The target is a bacterial HPt domain-containing protein.

Target sequence: MTQSGYTVTVAKDLADLIPSFMSNRRKELETLRTALAASDFEELRRLGHRMKGAGSSYGFDLVSTIGKTIEDAAKASDAATIGSNLDTYEDYLAKVEIVYE

Starting minibinder sequence: SSEEEIEEIHRKIWEFIESLPEEEREEVLRRLSKVDFKNPGIFDKLKGEKREKMLRVLRAYYEFLKKLYEGGLDPDEIYYVFDKLVEETKRALQ

The predicted pose of the binder on its target:
């Protein structure tokens, strides 16, 4: 059994934007899984690059780390690494707790 | 002055829009057409707490947009932020 304490602090003035941001991360996960199933490594690289930026911009550090890893793995056509990181991303999205400051 | 503060952040948001690549800029403008956001005096009737709240929202949204764009985020997510800006603008002007 894996326990996670994923907590992200976000400015309260942004609260109205966060539900859509999180919903888009779930859609992004679906798009990434589809691209991986198609072995579309250029799309995976592009999406990983965007994930890296999104995580960095919002303080979602794990998203940024996963994005960087997917981007690098896509450049190497390393499907196994991408697949394991998508599983981690799915777990993160299911467990992340957002605190508004 | 607080009057200059809201005009300044409104101008910064407009400058951000103008800095977007053509396709992104045109799509944002299409979404903003639902309110008179191009009008620099759009918020002139807001006073007191409504004005202060709108100023805080505009500043927060502007910083969020800047981070989204600088991070290379999907343009569709930037478009959504402008959809929410339209909603906040309508609510403020009711």
């Amino acid at each position: 059994m894996t326990q996670s304490g994923y907590t992200v602090t976000v400015a309260k003035d942004l609260a109205d934007l966060i539900p859509s941001f999180m919903s888009n991360r779930r859609k992004e996960l679906e798009t990434l899984r589809t691209a991986l199933a198609a072995s579309d490594f250029e799309e995976l690289r592009r999406l990983g690059h965007r994930m890296k930026g999104a995580g960095s911009s919002y303080g979602f550090d794990l998203v940024s780390t996963i994005g960087k890893t997917i981007e690098d793995a896509a450049k190497a056509s390393d499907a196994a690494t991408i697949g394991s990181n998508l599983d981690t991303y799915e777990d993160y999205l299911a467990k992340v707790e957002i605190v508004y400051e | 002055s607080s009057e200059e503060e809201i005009e300044e952040i409104h101008r910064k948001i407009w400058e951000f829009i103008e800095s977007l690549p053509e396709e992104e800029r045109e799509e944002v403008l299409r979404r903003l057409s639902k309110v008179d956001f191009k009008n620099p005096g759009i918020f002139d009737k807001l006073k007191g707490e409504k004005r202060e709240k709108m100023l805080r929202v505009l500043r927060a949204y502007y910083e969020f947009l800047k981070k989204l764009y600088e991070g290379g985020l999907d343009p569709d997510e930037i478009y959504y932020v402008f959809d929410k800006l339209v909603e906040e603008t309508k609510r403020a002007l009711q």

All structures and outcomes here are computed predictions, not laboratory measurements.

V81I enlarges the binder's Val81, which sits on helix 4 against target Leu17. The predicted effect is strongly detrimental relative to the reference, meaning the best design so far, here the starting sequence. The variant has no reliable pose, so the cause is uncertain, but there may be no room for an extra methyl group.

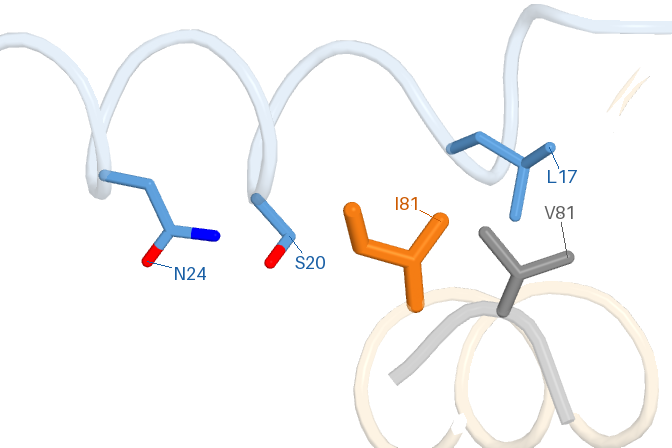
V81I laid onto the reference pose near target Leu17, Ser20 and Asn24, with the old side chain gray, the new one orange and target residues blue. Dashes in these pictures mark polar contacts in a single prediction; the description keeps to bonds found in a majority of the models.

E77S shortens Glu77 on binder helix 4, which lies against target Asn24 and forms a salt bridge with target Arg25. Judged against the reference, the edit diminishes predicted binding. The binder cannot be placed with confidence, though losing the charge that pairs with the arginine is a plausible cause.

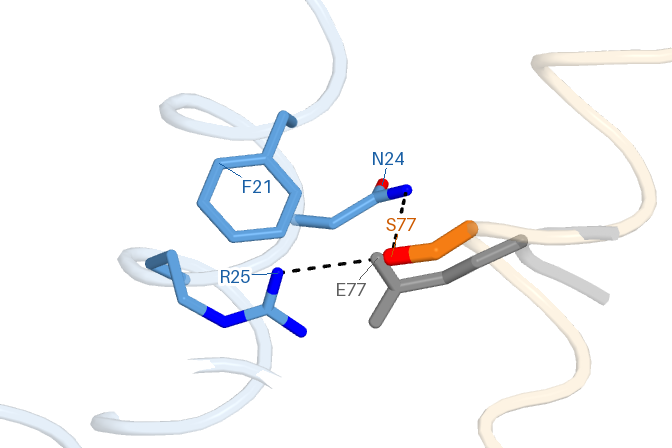
E77S beside target Phe21, Asn24 and Arg25.

G71K puts a long, positive side chain on binder helix 3, where Gly71 only grazes target His49, Arg50 and Gly53. Modeling suggests that it loosens binding. No dependable pose emerges, and lysine may be hard to fit so close to the target in this version of the binder.

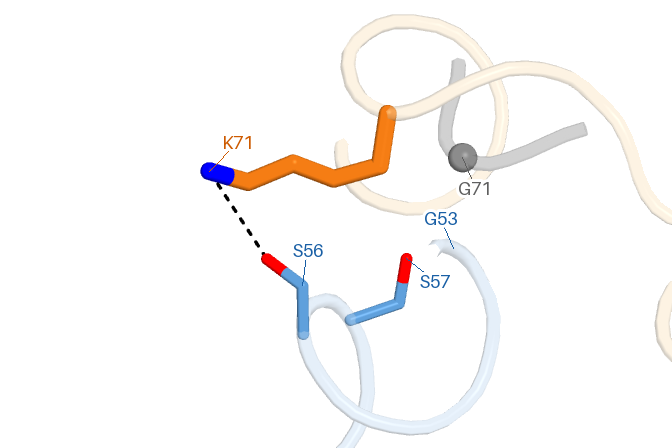
G71K beside target Gly53, Ser56 and Ser57.

G71N gives the same lightly touching position a shorter, neutral amide. This design likely binds much more loosely than the reference. Its contacts are also uncertain, but the result suggests that positive charge alone is not the difficulty here.

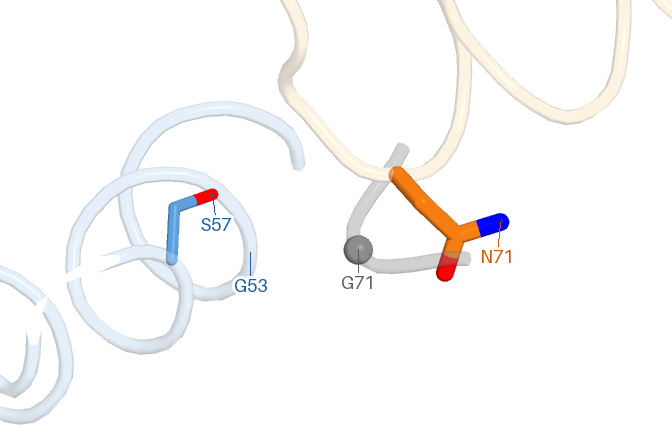
G71N beside target Gly53 and Ser57.

F64D replaces Phe64 on binder helix 3, whose ring rests on target Leu14, Leu17 and Tyr58. The edit is expected to make binding far weaker. The model settles on no clear arrangement, probably because burying a carboxylate in this hydrophobic patch costs it its surrounding water.

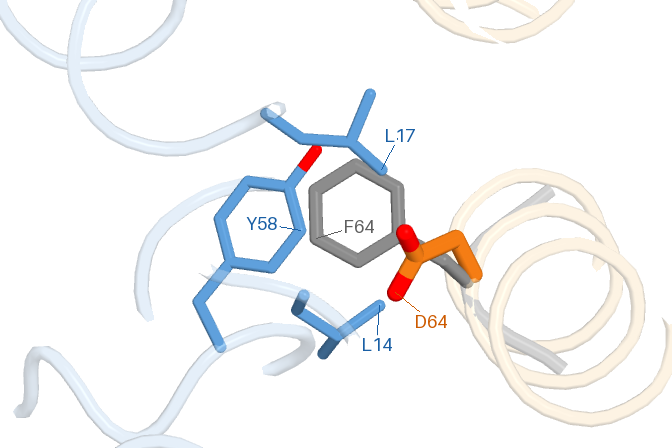
F64D laid onto the reference pose, with target Leu14, Leu17 and Tyr58.

L73A trims Leu73, which contacts target Ala54 from the loop between binder helices 3 and 4. The computed verdict is beneficial, and this design becomes the reference. Ala73 only brushes target Arg50, while the backbone of binder Gly72 gains a hydrogen bond to that arginine. A smaller side chain may let the loop settle where this bond can form.

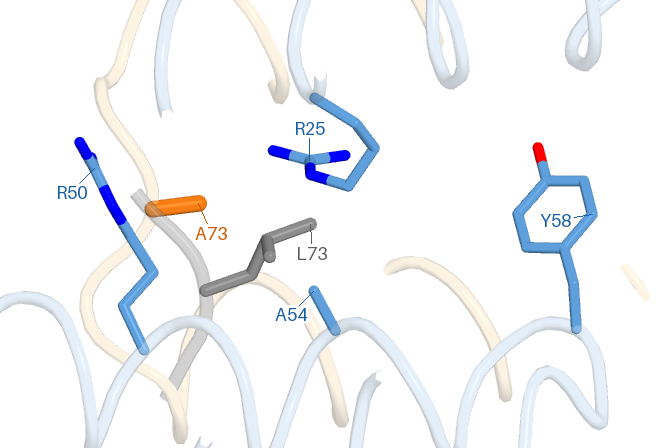
L73A with target Arg25, Arg50, Ala54 and Tyr58.

G71K is now added to the L73A design, in which Gly71 skims target His49 and Arg50. Against the reference, predicted binding is greatly diminished. Lys71 meets target Gly53 and hydrogen-bonds to target Ser56, but the binder shifts. Its Arg56 and Val57 lose their salt bridge and packing, respectively, with target Asp13, and its Ala60 leaves target Leu14. The local gain seems to cost the grip further along helix 3.

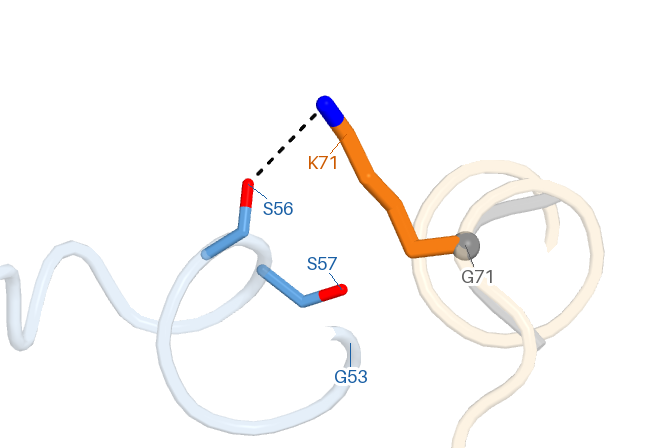
G71K with target Gly53, Ser56 and Ser57, the earlier binder laid onto the new pose.

F64V puts a small, branched hydrophobic residue in place of Phe64, which in this reference touches target Leu17, Phe21, Ser57 and Tyr58. The modeled complex suggests tighter binding, so the reference becomes L73A+F64V. Val64 sits against target Leu14 and Tyr58, and binder Leu68 gains contact with target Ser57. Less bulk may help helix 3 seat itself while keeping the patch nonpolar.

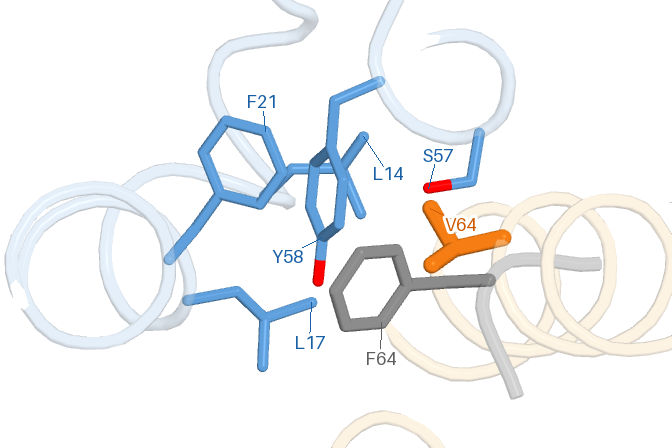
F64V among target Leu14, Leu17, Phe21, Ser57 and Tyr58.

E77A removes the carboxylate through which binder Glu77 pairs with target Arg25. The resulting binder is predicted to be far looser than the reference. Ala77 keeps no consistent contact with the target, which supports the idea that the salt bridge matters.

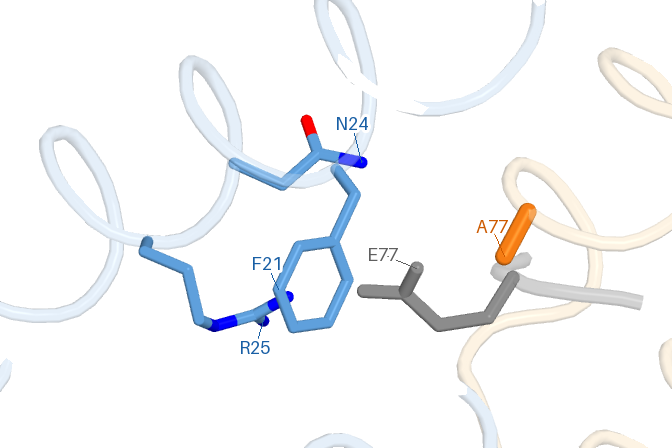
E77A near target Phe21, Asn24 and Arg25.

L68F brings an aromatic ring to binder helix 3, where Leu68 leans on target Ser57. Binding is expected to be about the same, and the reference keeps leucine. Phe68 reaches target Phe21, Ala54, Ser57 and Tyr58. The wider contact brings no clear benefit, perhaps because the cost of fitting the ring offsets it.

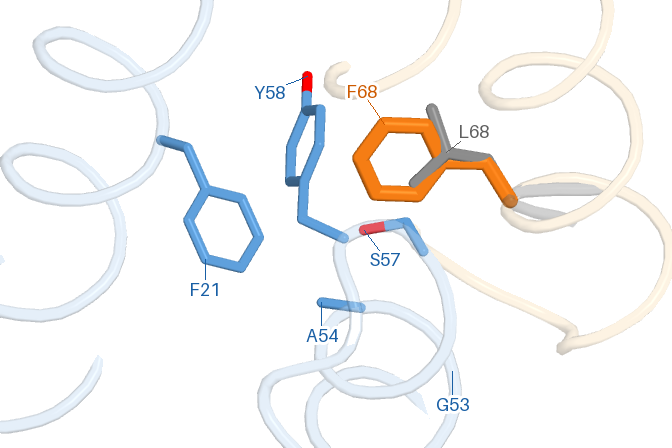
L68F among target Phe21, Gly53, Ala54, Ser57 and Tyr58.

G71K goes into the L73A+F64V design, where Gly71 makes only glancing contact with target His49 and Gly53. The predicted effect is beneficial, and the edit joins the reference. Lys71 lies along target Gly53 and Ser56. Binder Leu68 picks up target Tyr58, and binder Tyr80 trades target Leu17 for Asn24. Only F64V separates this design from the previous one with Lys71, so the smaller residue at 64 probably lets helix 3 sit in a way that accommodates lysine.

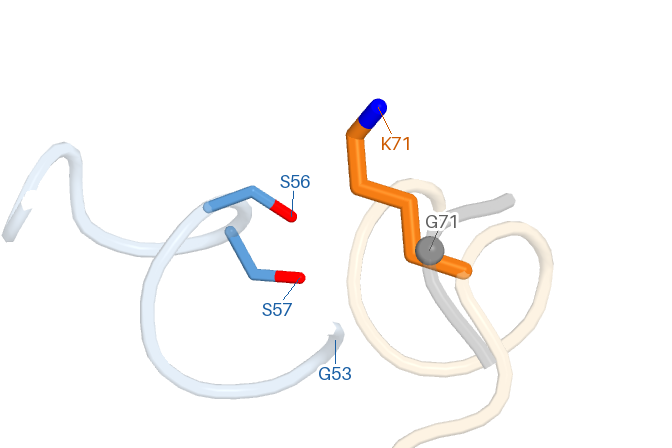
G71K near target Gly53, Ser56 and Ser57.

R56Y replaces Arg56 on binder helix 3, which rests against target Asp13 and forms a salt bridge with it. The model points to looser binding than the reference. Tyr56 hardly contacts the aspartate, and its neutral ring presumably cannot make up for the lost charge pair.

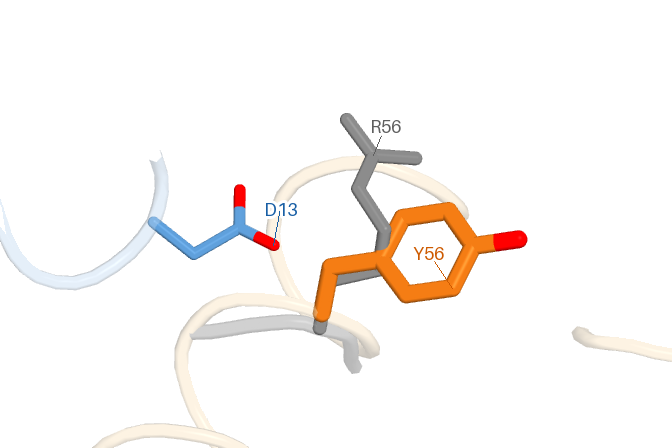
R56Y beside target Asp13.

Y61D exchanges Tyr61, a binder helix 3 residue covering target Leu14 and Leu17, for a small acid. Predicted binding is much looser than for the reference. There is no trustworthy pose to inspect, but as with F64D, a charge is probably a poor substitute for a ring against these leucines.

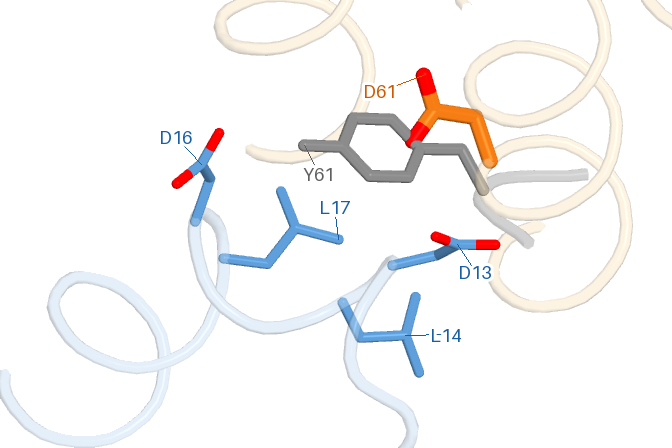
Y61D with target Asp13, Leu14, Asp16 and Leu17.

V64L lengthens binder Val64, which in the current reference contacts target Tyr58. The edit is expected to make little difference to binding, and valine stays. Leu64 touches target Leu14, Ser57 and Tyr58. Either aliphatic side chain appears to serve this patch, with no reward for the extra reach.

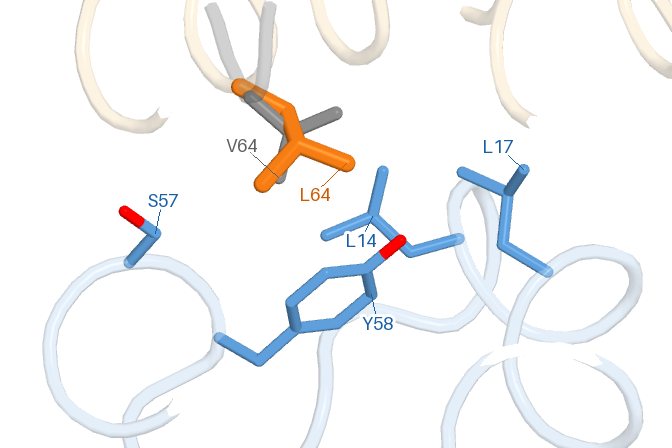
V64L among target Leu14, Leu17, Ser57 and Tyr58.

E77R reverses the charge of binder Glu77, which now packs against and hydrogen-bonds to target Asn24 while pairing with target Arg25. The computed verdict is strongly detrimental. No convincing pose is found, and repulsion between the arginines is a likely cause. Serine, alanine and arginine all fall short here, which points to a need for the acid.

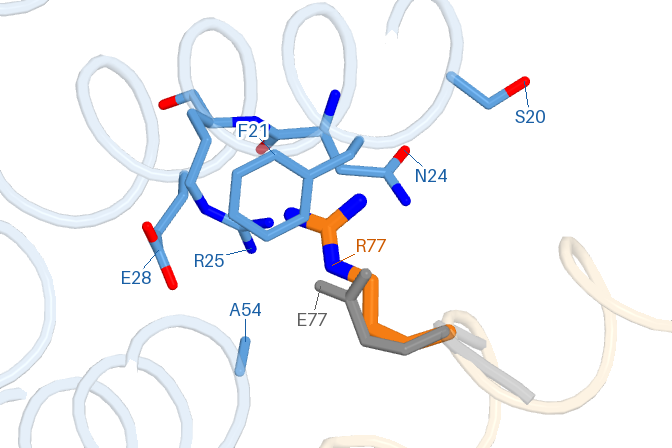
E77R laid onto the reference pose, with target residues including Phe21, Asn24, Arg25 and Glu28.

K71S shortens binder Lys71, which runs along target Gly53 and Ser56. Compared with the reference, it gives diminished binding in the model. Ser71 keeps the contact with target Gly53 but not Ser56, and binder Ala73 loses contact with target Ala54. Where lysine can be accommodated, its length seems to be useful.

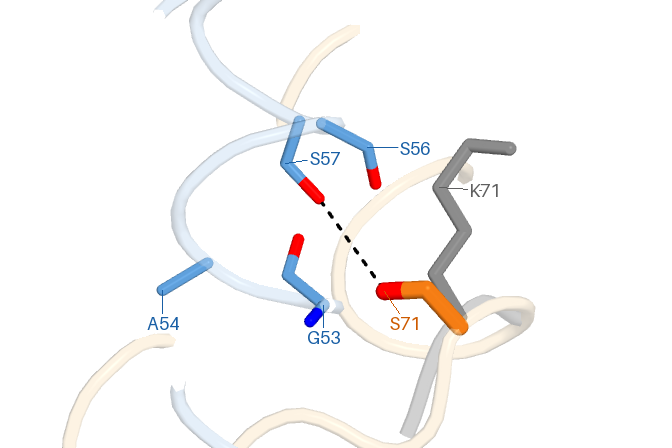
K71S with target Gly53, Ala54, Ser56 and Ser57.

K67N alters Lys67 on binder helix 3, which meets target Ser57 through packing and a backbone hydrogen bond. The modeled complex suggests that binding loosens. Asn67 retains both interactions, so the contacts do not explain the decline.

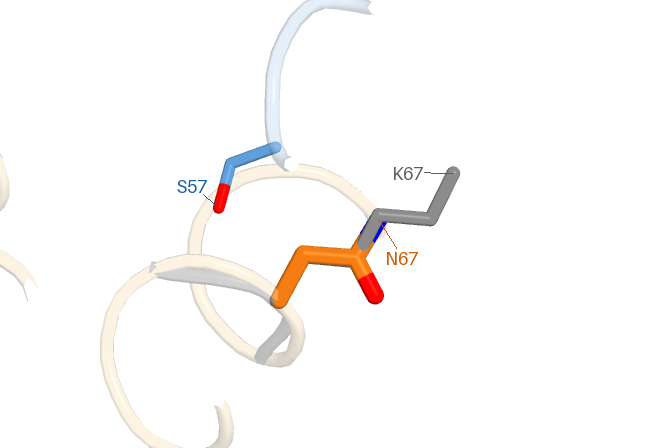
K67N beside target Ser57.

Y80D places a small acid on binder helix 4, where Tyr80 rests on target Asn24. This design is predicted to bind more tightly than the reference and replaces it. Asp80 touches target Ser20 and hydrogen-bonds to target Asn24. A short hydrogen-bond acceptor probably suits these polar residues better than a bulky ring does.

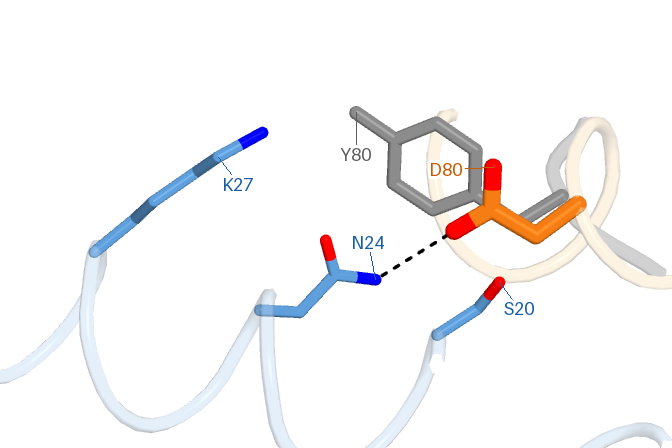
Y80D with target Ser20, Asn24 and Lys27.

L68M puts a flexible, unbranched side chain in place of binder Leu68, which contacts target Ser57 and Tyr58 and has a backbone hydrogen bond with that serine. The edit is expected to make binding much weaker and is not kept. Met68 preserves those contacts, but binder Lys67 loses its backbone hydrogen bond to target Ser57, and binder Ala73 leaves target Ala54. Binder Asp80 exchanges packing against target Ser20 for a hydrogen bond. The penalty may come from these disturbances elsewhere in the interface.

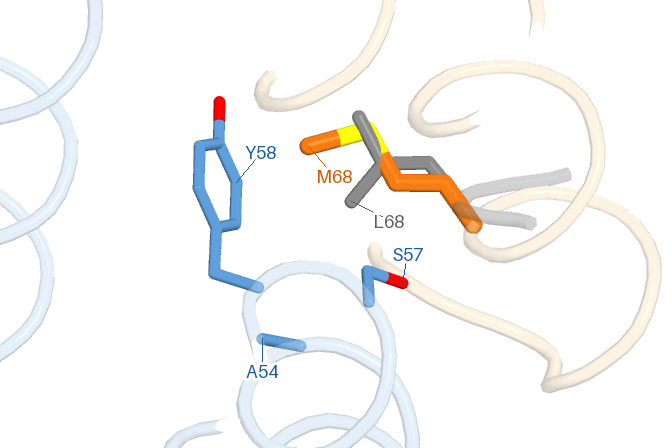
L68M near target Ala54, Ser57 and Tyr58.

The best design overall is F64V+G71K+L73A+Y80D. It has a confidently modeled interface and is predicted to bind far better than the starting design.

Final sequence: SSEEEIEEIHRKIWEFIESLPEEEREEVLRRLSKVDFKNPGIFDKLKGEKREKMLRVLRAYYEVLKKLYEKGADPDEIYDVFDKLVEETKRALQ

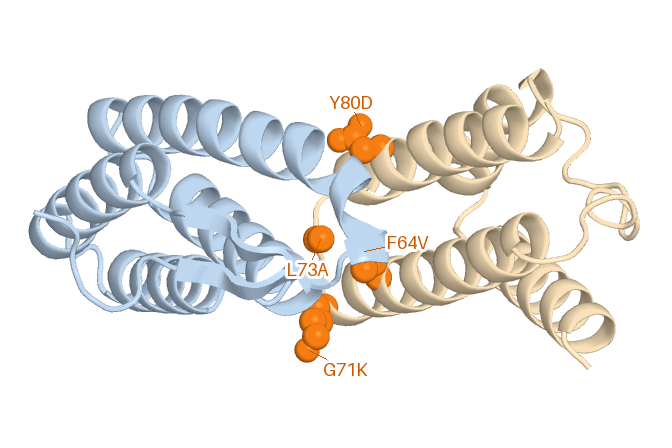
The whole final complex, with the target pale blue, the binder pale orange and the side chains that differ from the start as orange spheres.

The predictions favor a binder that covers target Leu14, Leu17 and Tyr58 with closely fitting hydrophobic side chains, supplied here by binder Ala60, Tyr61, Val64, Leu68 and Val81. At 64, valine does better than phenylalanine and about as well as leucine. At 68, leucine and phenylalanine are comparable. Aspartate at 61 or 64 is strongly disfavored, as are the seemingly mild isoleucine at 81 and methionine at 68.

Around that patch, the predictions favor matched polar partners: binder Arg56 for target Asp13, binder Glu77 for target Asn24 and Arg25, and binder Asp80 for target Ser20 and Asn24. Edits that remove either salt bridge are best avoided. Facing the target stretch from Arg50 to Ser57, the preferred binder residues are a small alanine at loop position 73 and lysines at 67 and 71. Lys71 is favored only with the smaller side chain already in place at 64, so those two positions are best chosen together.